# Fitting a nanobody to a helical patch on a MoaD/ThiS family protein

How do you grip a surface that offers so few large side chains? The site on this bacterial MoaD/ThiS family protein is largely helical, with glycine and alanine set among greasy and polar residues. A binder has to cover nonpolar surface while leaving the polar groups it buries with hydrogen-bond partners.

Target: MAVVEFLGDLRKAAGRSTLDLEAGSVSGLLAALGNAISVQFASLLFNDGALQPDVEVLVNGRNIEFLQGLETDLGPTDRVTIFYSGVRGFPGG

Starting nanobody (VHH): QVQLAETGGGLVQPGGARTLSCAASESDISTFIVGWYRQAPGKPRELVAEISSLGLTDYGDSLKGRFTISRDNAANTVNLQMNNLAPEDTALYYCNAKRFTEPPLLSYWGQGTQVTVSS

In silico complex, binder last:
Amino acid sequence: MAVVEFLGDLRKAAGRSTLDLEAGSVSGLLAALGNAISVQFASLLFNDGALQPDVEVLVNGRNIEFLQGLETDLGPTDRVTIFYSGVRGFPGG
Amino acid sequence: QVQLAETGGGLVQPGGARTLSCAASESDISTFIVGWYRQAPGKPRELVAEISSLGLTDYGDSLKGRFTISRDNAANTVNLQMNNLAPEDTALYYCNAKRFTEPPLLSYWGQGTQVTVSS
């Protein structure tokens, strides 16, 4: 189970601070989040397989733009952080 | 493939109640988003209620409080309790199950069950 953490307004939209999910990749994790929370929540994160432009995703503190993007592999000890650009402590790009 | 069967429709008097049941066969829907939709003649199909795999719910406008969606993963069913029914609730009620995958959203529909509230 990877641990997903939501910050700022995404935490409010998810209705929770964290969620444990099984996923082999970031793209798989985003799909699982849609199923677990709602279609509307999924649309805040991605559209037609692409991450929404103001959404940031970190894997173990590193932005996926410096990894393999949505194809970044995930393991059971990974921590994924999702937030909108400009959340405190995580400046937007 | 997911096959969905709706039951519980029929004729009801105004102020009455009904429970619709959506049963999945041959496939486990516990990880799906499952919803009820309705369509009255000459109107677009509209969301009635939806429930996520975690049990989070959403309702169509003005239906919360009268209608309650619930899931029973052990029975592989999703139910819609409808209370205080009125003639404007007359419609064909459809069950829908959807699941995000890598990459597409899969979506499956039942054939629908008619609810008719006498005027």

Numbering is sequential along each chain, with no antibody scheme. All structures and binding effects here are computed, and none is measured. Each mutant is built on, and compared with, the best design so far, which I call the reference.

## 1. L54R and L56G

With L54R and L56G, the predicted affinity for the target falls sharply. In the reference, these CDR2 leucines cover a greasy patch: L54 lies against target L19 and A36, and L56 against target I37. The mutant has no reliable modelled pose. Adding a charge and deleting a side chain could each spoil that cover, and the pair can't tell us which matters more.

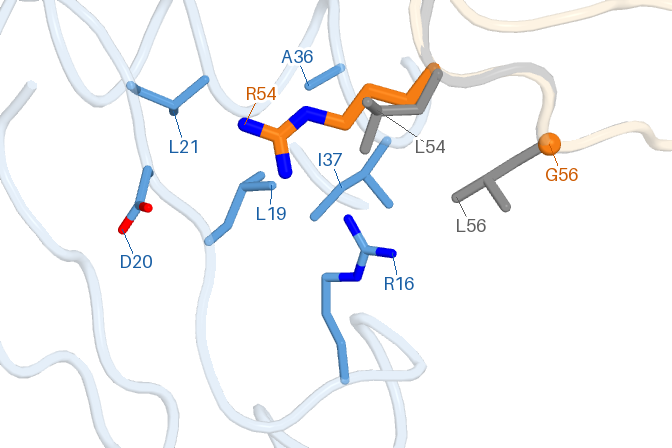
L54R and L56G overlaid on the reference pose near target L19, A36 and I37, with old side chains gray, new ones orange and target residues blue. The close-ups each come from a single predicted structure, whose polar contacts are dashed; the text follows the consensus of the predictions, so the two can differ.

## 2. S52V

The model says S52V greatly weakens the interface. S52, in CDR2, hydrogen-bonds to the backbone of target A36 and touches I37. Valine has no hydroxyl and is branched, so it probably loses the bond and crowds the helix. No convincing pose emerges to check this against.

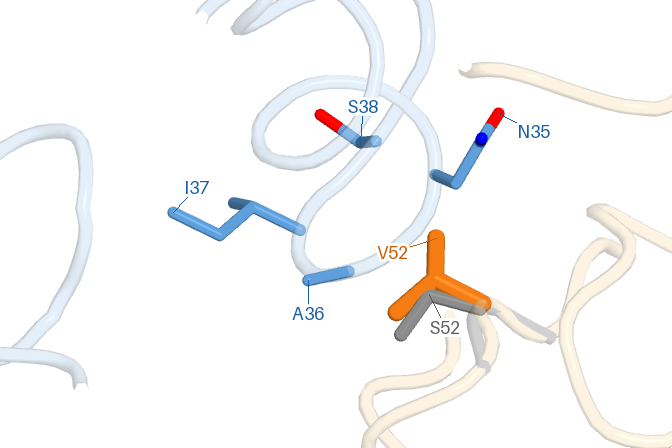
S52V overlaid on the reference pose beside target A36 and I37.

## 3. T31K and F100S

For T31K with F100S, the predicted result is a large loss relative to the reference, with no dependable pose. T31 in CDR1 only grazes target N35, whereas F100 in CDR3 spreads over target A31, G34, N35, V39, A42 and F46. Losing that broad cover is my main suspect, though the lysine may contribute.

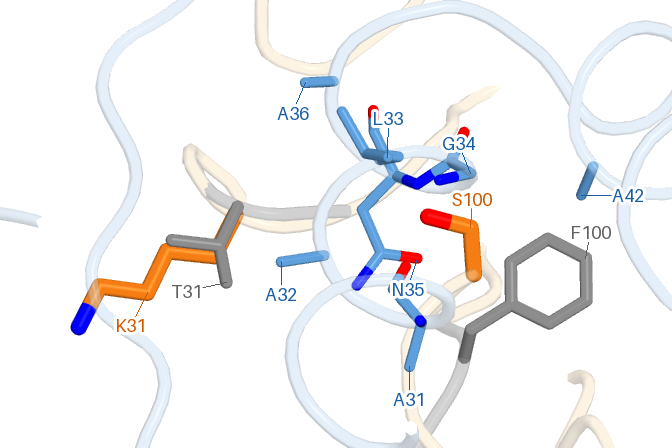
T31K and F100S overlaid on the reference pose near target A31, G34, N35 and A42.

## 4. I33V and S52P

If you make I33V and S52P, predicted binding goes far down. I33 in CDR1 rests on target N35 and V39, and valine shortens its reach. Proline removes the hydroxyl that bonds to target A36 and constrains the CDR2 backbone. Either could explain why the model fails to place this mutant with confidence.

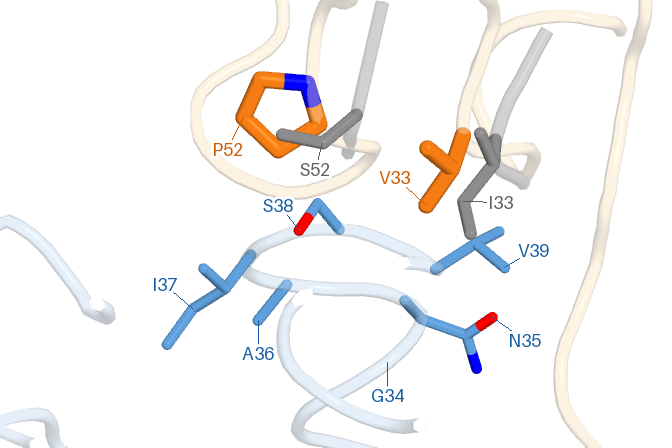
I33V and S52P with target N35, A36, I37 and V39.

## 5. F100M

F100M helps predicted binding and becomes the reference. Methionine keeps the ring's contacts with target A31, G34, V39, A42 and F46, along with the backbone hydrogen bond to N35. It stops packing against N35, while binder I33 loses target V39 and binder S52 loses target I37. The contacts alone don't explain a gain, but a flexible nonpolar chain may fit this surface more comfortably than a rigid ring.

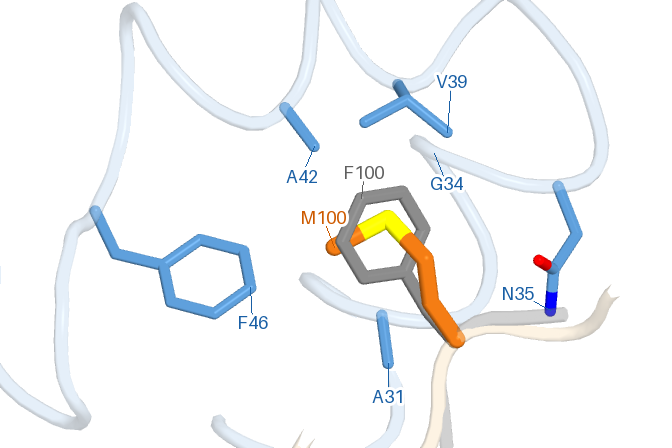
F100M among target A31, G34, V39, A42 and F46.

## 6. T31N

With T31N, the predicted affinity stays about where it was. Threonine and asparagine both just brush target N35, so this swap between small polar residues has little to gain or lose. The reference keeps T31.

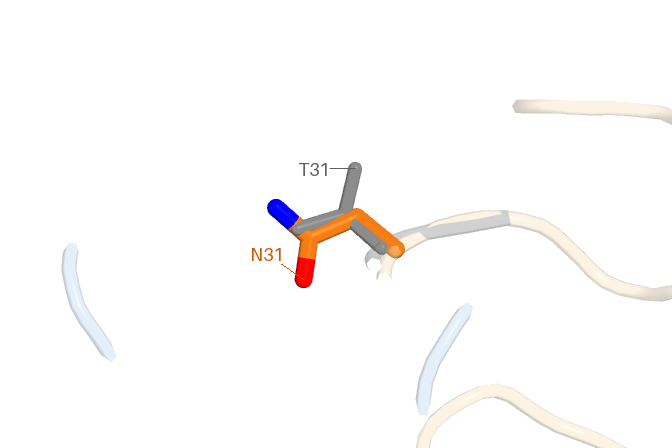
T31N, with no target residue close enough to be drawn.

## 7. L56G, R99G and M100Y

The model says L56G, R99G and M100Y together weaken the interface severely. G56 gives up the leucine's contact with target I37. Y100 keeps most of the methionine's partners but loses target V39, and CDR3 position 99 still only skims N35. The pose moves, and binder E102 stops packing on target S27. Lost nonpolar contact and loops loosened by glycine are both plausible causes.

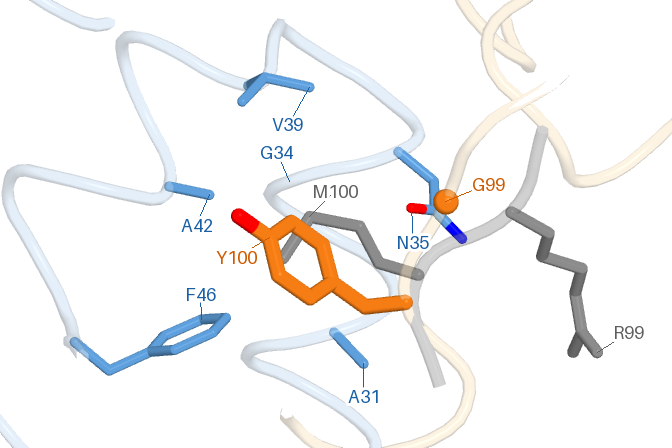
M100Y and R99G near target G34, N35, V39 and F46.

## 8. I33L, S52E and E102Y

For I33L, S52E and E102Y, computed binding shows a heavy loss against the reference. E102, in CDR3, hydrogen-bonds to target S25, S27 and the G28 backbone, though it sits near the like charge of E71. Tyrosine removes that repulsion but probably those bonds too. Meanwhile, leucine reshapes the contact with target N35, and glutamate replaces the serine bonded to A36. Without a trustworthy pose, I can't divide the blame.

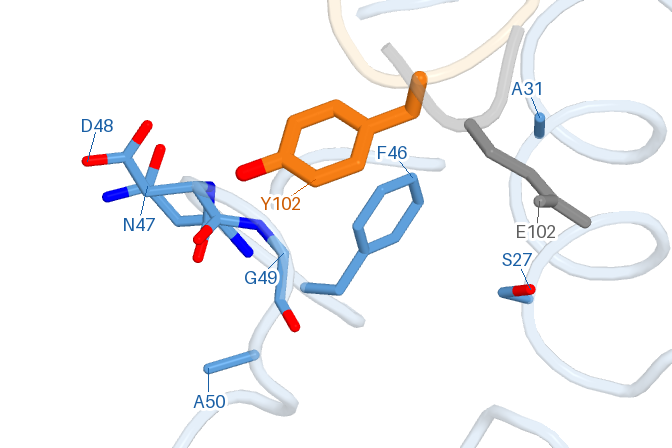
E102Y overlaid on the reference pose near target S27, F46, D48 and G49.

## 9. R99S and E102L

If you make R99S and E102L, expected binding drops steeply, and the model settles on no clear pose. R99 hardly meets target N35, so any effect of serine may run through the shape of CDR3. Leucine cannot make the side-chain hydrogen bonds of E102 around target S27. The result belongs to the pair and convicts neither substitution alone.

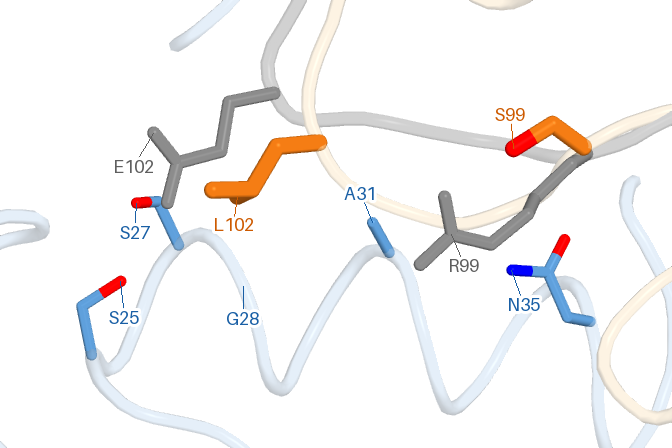
E102L and R99S overlaid on the reference pose near target S25, S27, G28 and N35.

## 10. T31N and R99L

T31N with R99L improves predicted binding, and both are carried forward. Each position only brushes target N35, before and after, so the contacts offer no explanation. T31N alone was neutral on this same reference, which points to R99L or to the combination. Leucine may support a useful CDR3 conformation, but that is a guess.

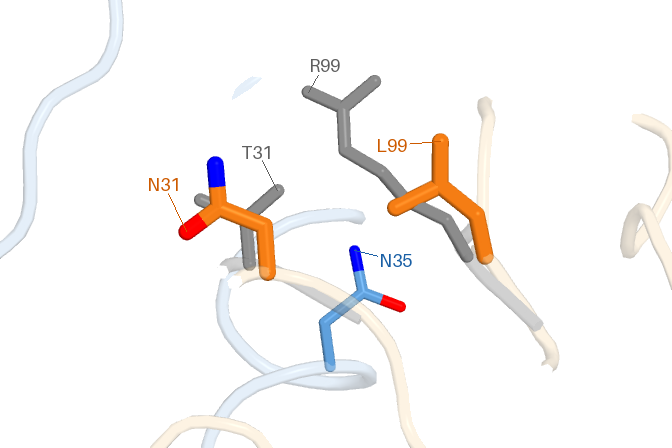
T31N and R99L beside target N35.

## 11. S52D and L56D

With S52D and L56D, the modelled affinity falls a long way, and no credible pose remains. Aspartate normally cannot donate a hydrogen bond as S52 can to the backbone of target A36. At 56, it puts a charge where leucine lay against target I37. Burying two carboxylates here would probably be costly.

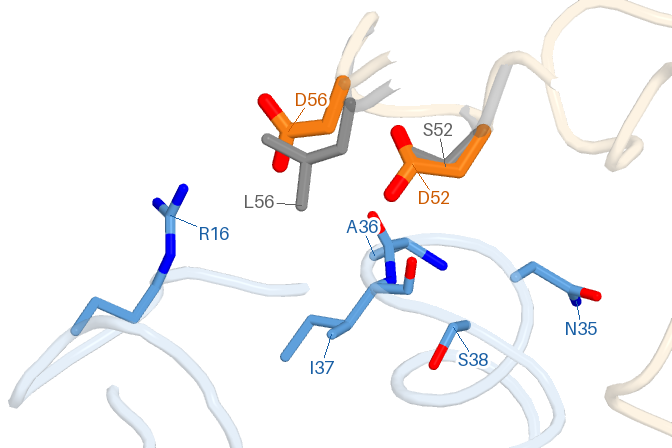
S52D and L56D overlaid on the reference pose near target A36 and I37.

## 12. L54I, E102L and P103V

The model says L54I, E102L and P103V strengthen the interface, making this the new reference. L102 trades a hydrogen bond to target S27 for packing against S27, L30, F46 and G49. V103 reaches target D48, where proline had no lasting contact. I54 keeps target L19 and A36, while binder S53 gains packing on N35 and binder L56 loses I37.

The new nonpolar contact at 102 is an appealing explanation, but it isn't isolated. E102L was also in mutant 9, so its value may depend on its neighbors in the loop.

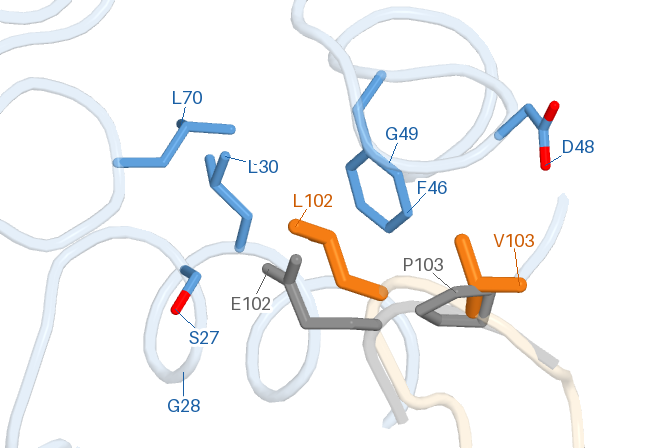
E102L and P103V near target S27, L30, F46, D48 and G49.

## 13. I54L and P104R

For I54L with P104R, the prediction is a gain over the reference, and both are kept. The restored L54 touches target L19 and A36, just as isoleucine did. Neither residue at CDR3 position 104 holds a contact with the target, while binder M100 loses A31 and binder V103 loses D48. The contacts don't account for the gain, which might come from a better fit at 54 or a freer loop.

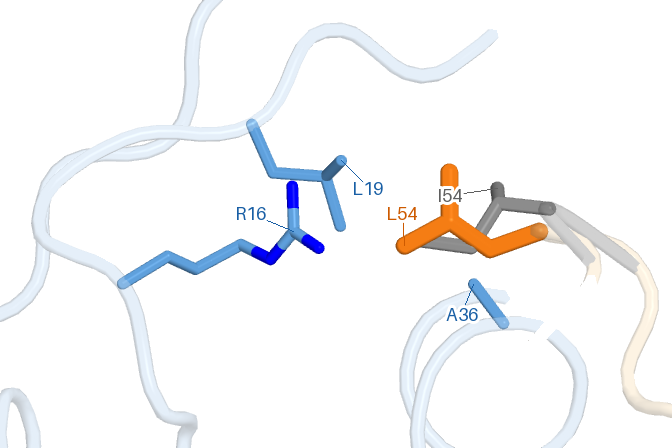
I54L beside target R16, L19 and A36.

## 14. L54P, L102R and L105R

If you make L54P, L102R and L105R, predicted binding plunges, leaving no reliable pose. All these leucines cover nonpolar surface: L54 on target L19 and A36, L102 on L30 and F46, and L105, in CDR3, on V39. L102 also makes a backbone-to-backbone hydrogen bond with target G49. The arginines bring charge to greasy spots and proline may distort CDR2, so any of them could be responsible.

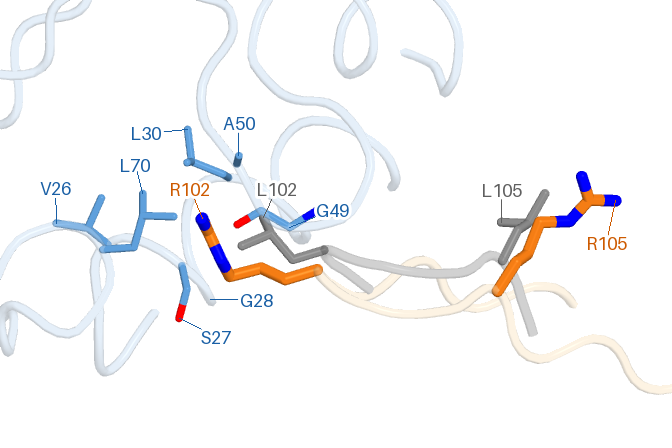
L102R and L105R overlaid on the reference pose, with target S27, L30, G49 and L70.

## 15. I33W

I33W badly hurts predicted binding. Isoleucine sits against target N35, in the helix that CDR2 and CDR3 also grip. The tryptophan mutant can't be placed with confidence, and I infer that the indole is too large for this space.

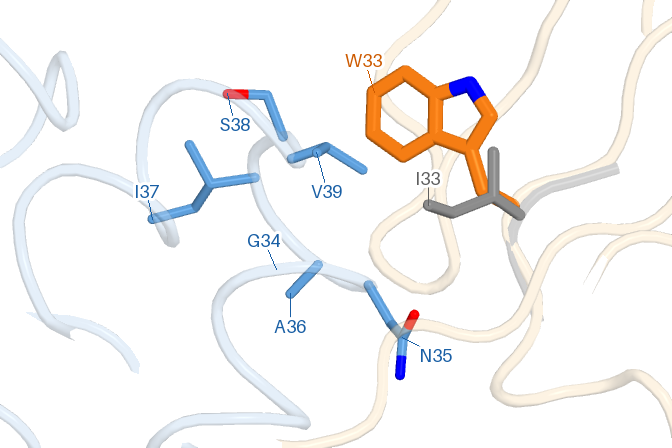
I33W beside target N35, S38 and V39.

## 16. I33Y and S53L

With I33Y and S53L, the predicted affinity is much lower. Y33 keeps target N35 and also reaches S38. In CDR2, L53 retains the packing and the backbone-to-backbone bond with N35, but loses the serine's side-chain hydrogen bonds to the N35 and A36 backbone. Those lost bonds, the bulk of the ring, or both may outweigh the added contact.

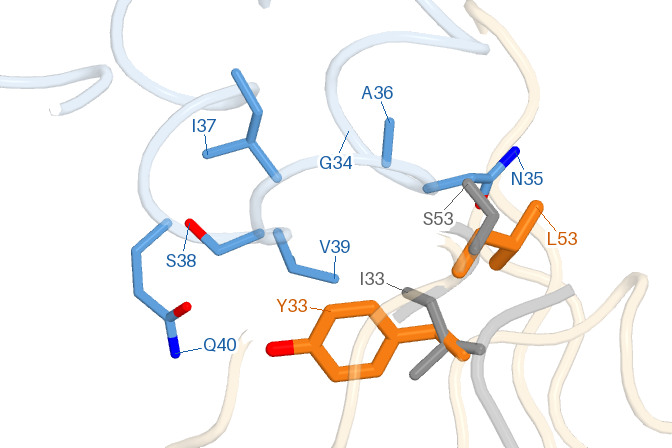
I33Y and S53L along target N35, A36 and S38.

## 17. I33F and L99F

The model says I33F and L99F weaken the interface greatly. F33 touches target S38 instead of N35, while F99 packs against the N35 that leucine only skimmed. The loss fits the idea that position 33 has little room for a ring, although F99 could also be at fault.

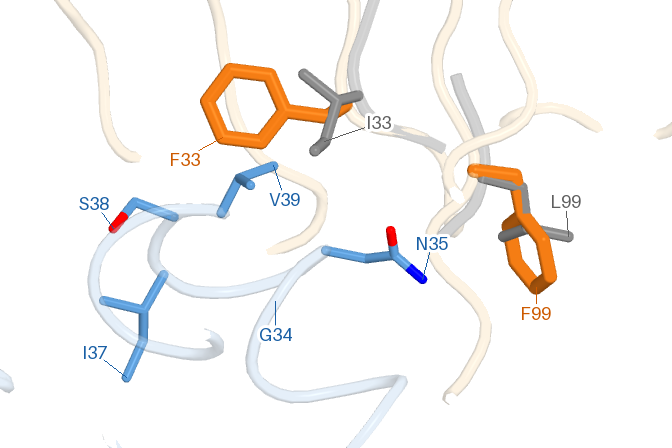
I33F and L99F near target N35 and S38.

## The best design and what this target wants

The best design is mutant 13, which carries T31N, R99L, F100M, E102L, P103V and P104R. It has a confidently modelled interface and is predicted to bind far better than the starting nanobody.

Final sequence: QVQLAETGGGLVQPGGARTLSCAASESDISNFIVGWYRQAPGKPRELVAEISSLGLTDYGDSLKGRFTISRDNAANTVNLQMNNLAPEDTALYYCNAKLMTLVRLLSYWGQGTQVTVSS

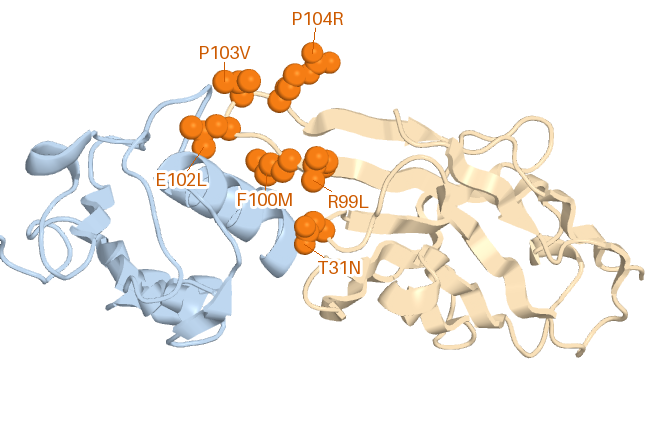
The final complex, with the target pale blue, the binder pale orange and side chains that differ from the start as orange spheres.

The predictions favor a small polar center flanked by aliphatic side chains. At the center, binder S52 and S53 hydrogen-bond to the target backbone at N35 and A36. Keep both serines: every mutant that replaced either did much worse, though only S52V was tested alone. Beside them, the model favors I33 against target N35, and all mutants with an aromatic residue there lost heavily.

On one flank, binder 54 suits leucine or isoleucine against target L19 and A36, with L56 on I37. On the other, the predictions favor M100 over phenylalanine against target G34, V39 and F46, along with L102 on L30 and F46 and L105 on V39. L102 paid off only in combination, so keep its CDR3 neighbors L99, V103 and R104 with it, even though they have little direct contact.

The predictions argue against bulk at 33, losing the hydroxyls at 52 and 53, and putting charge or very small residues on the nonpolar flanks. That last warning rests on combined substitutions, so it is less certain for any single position.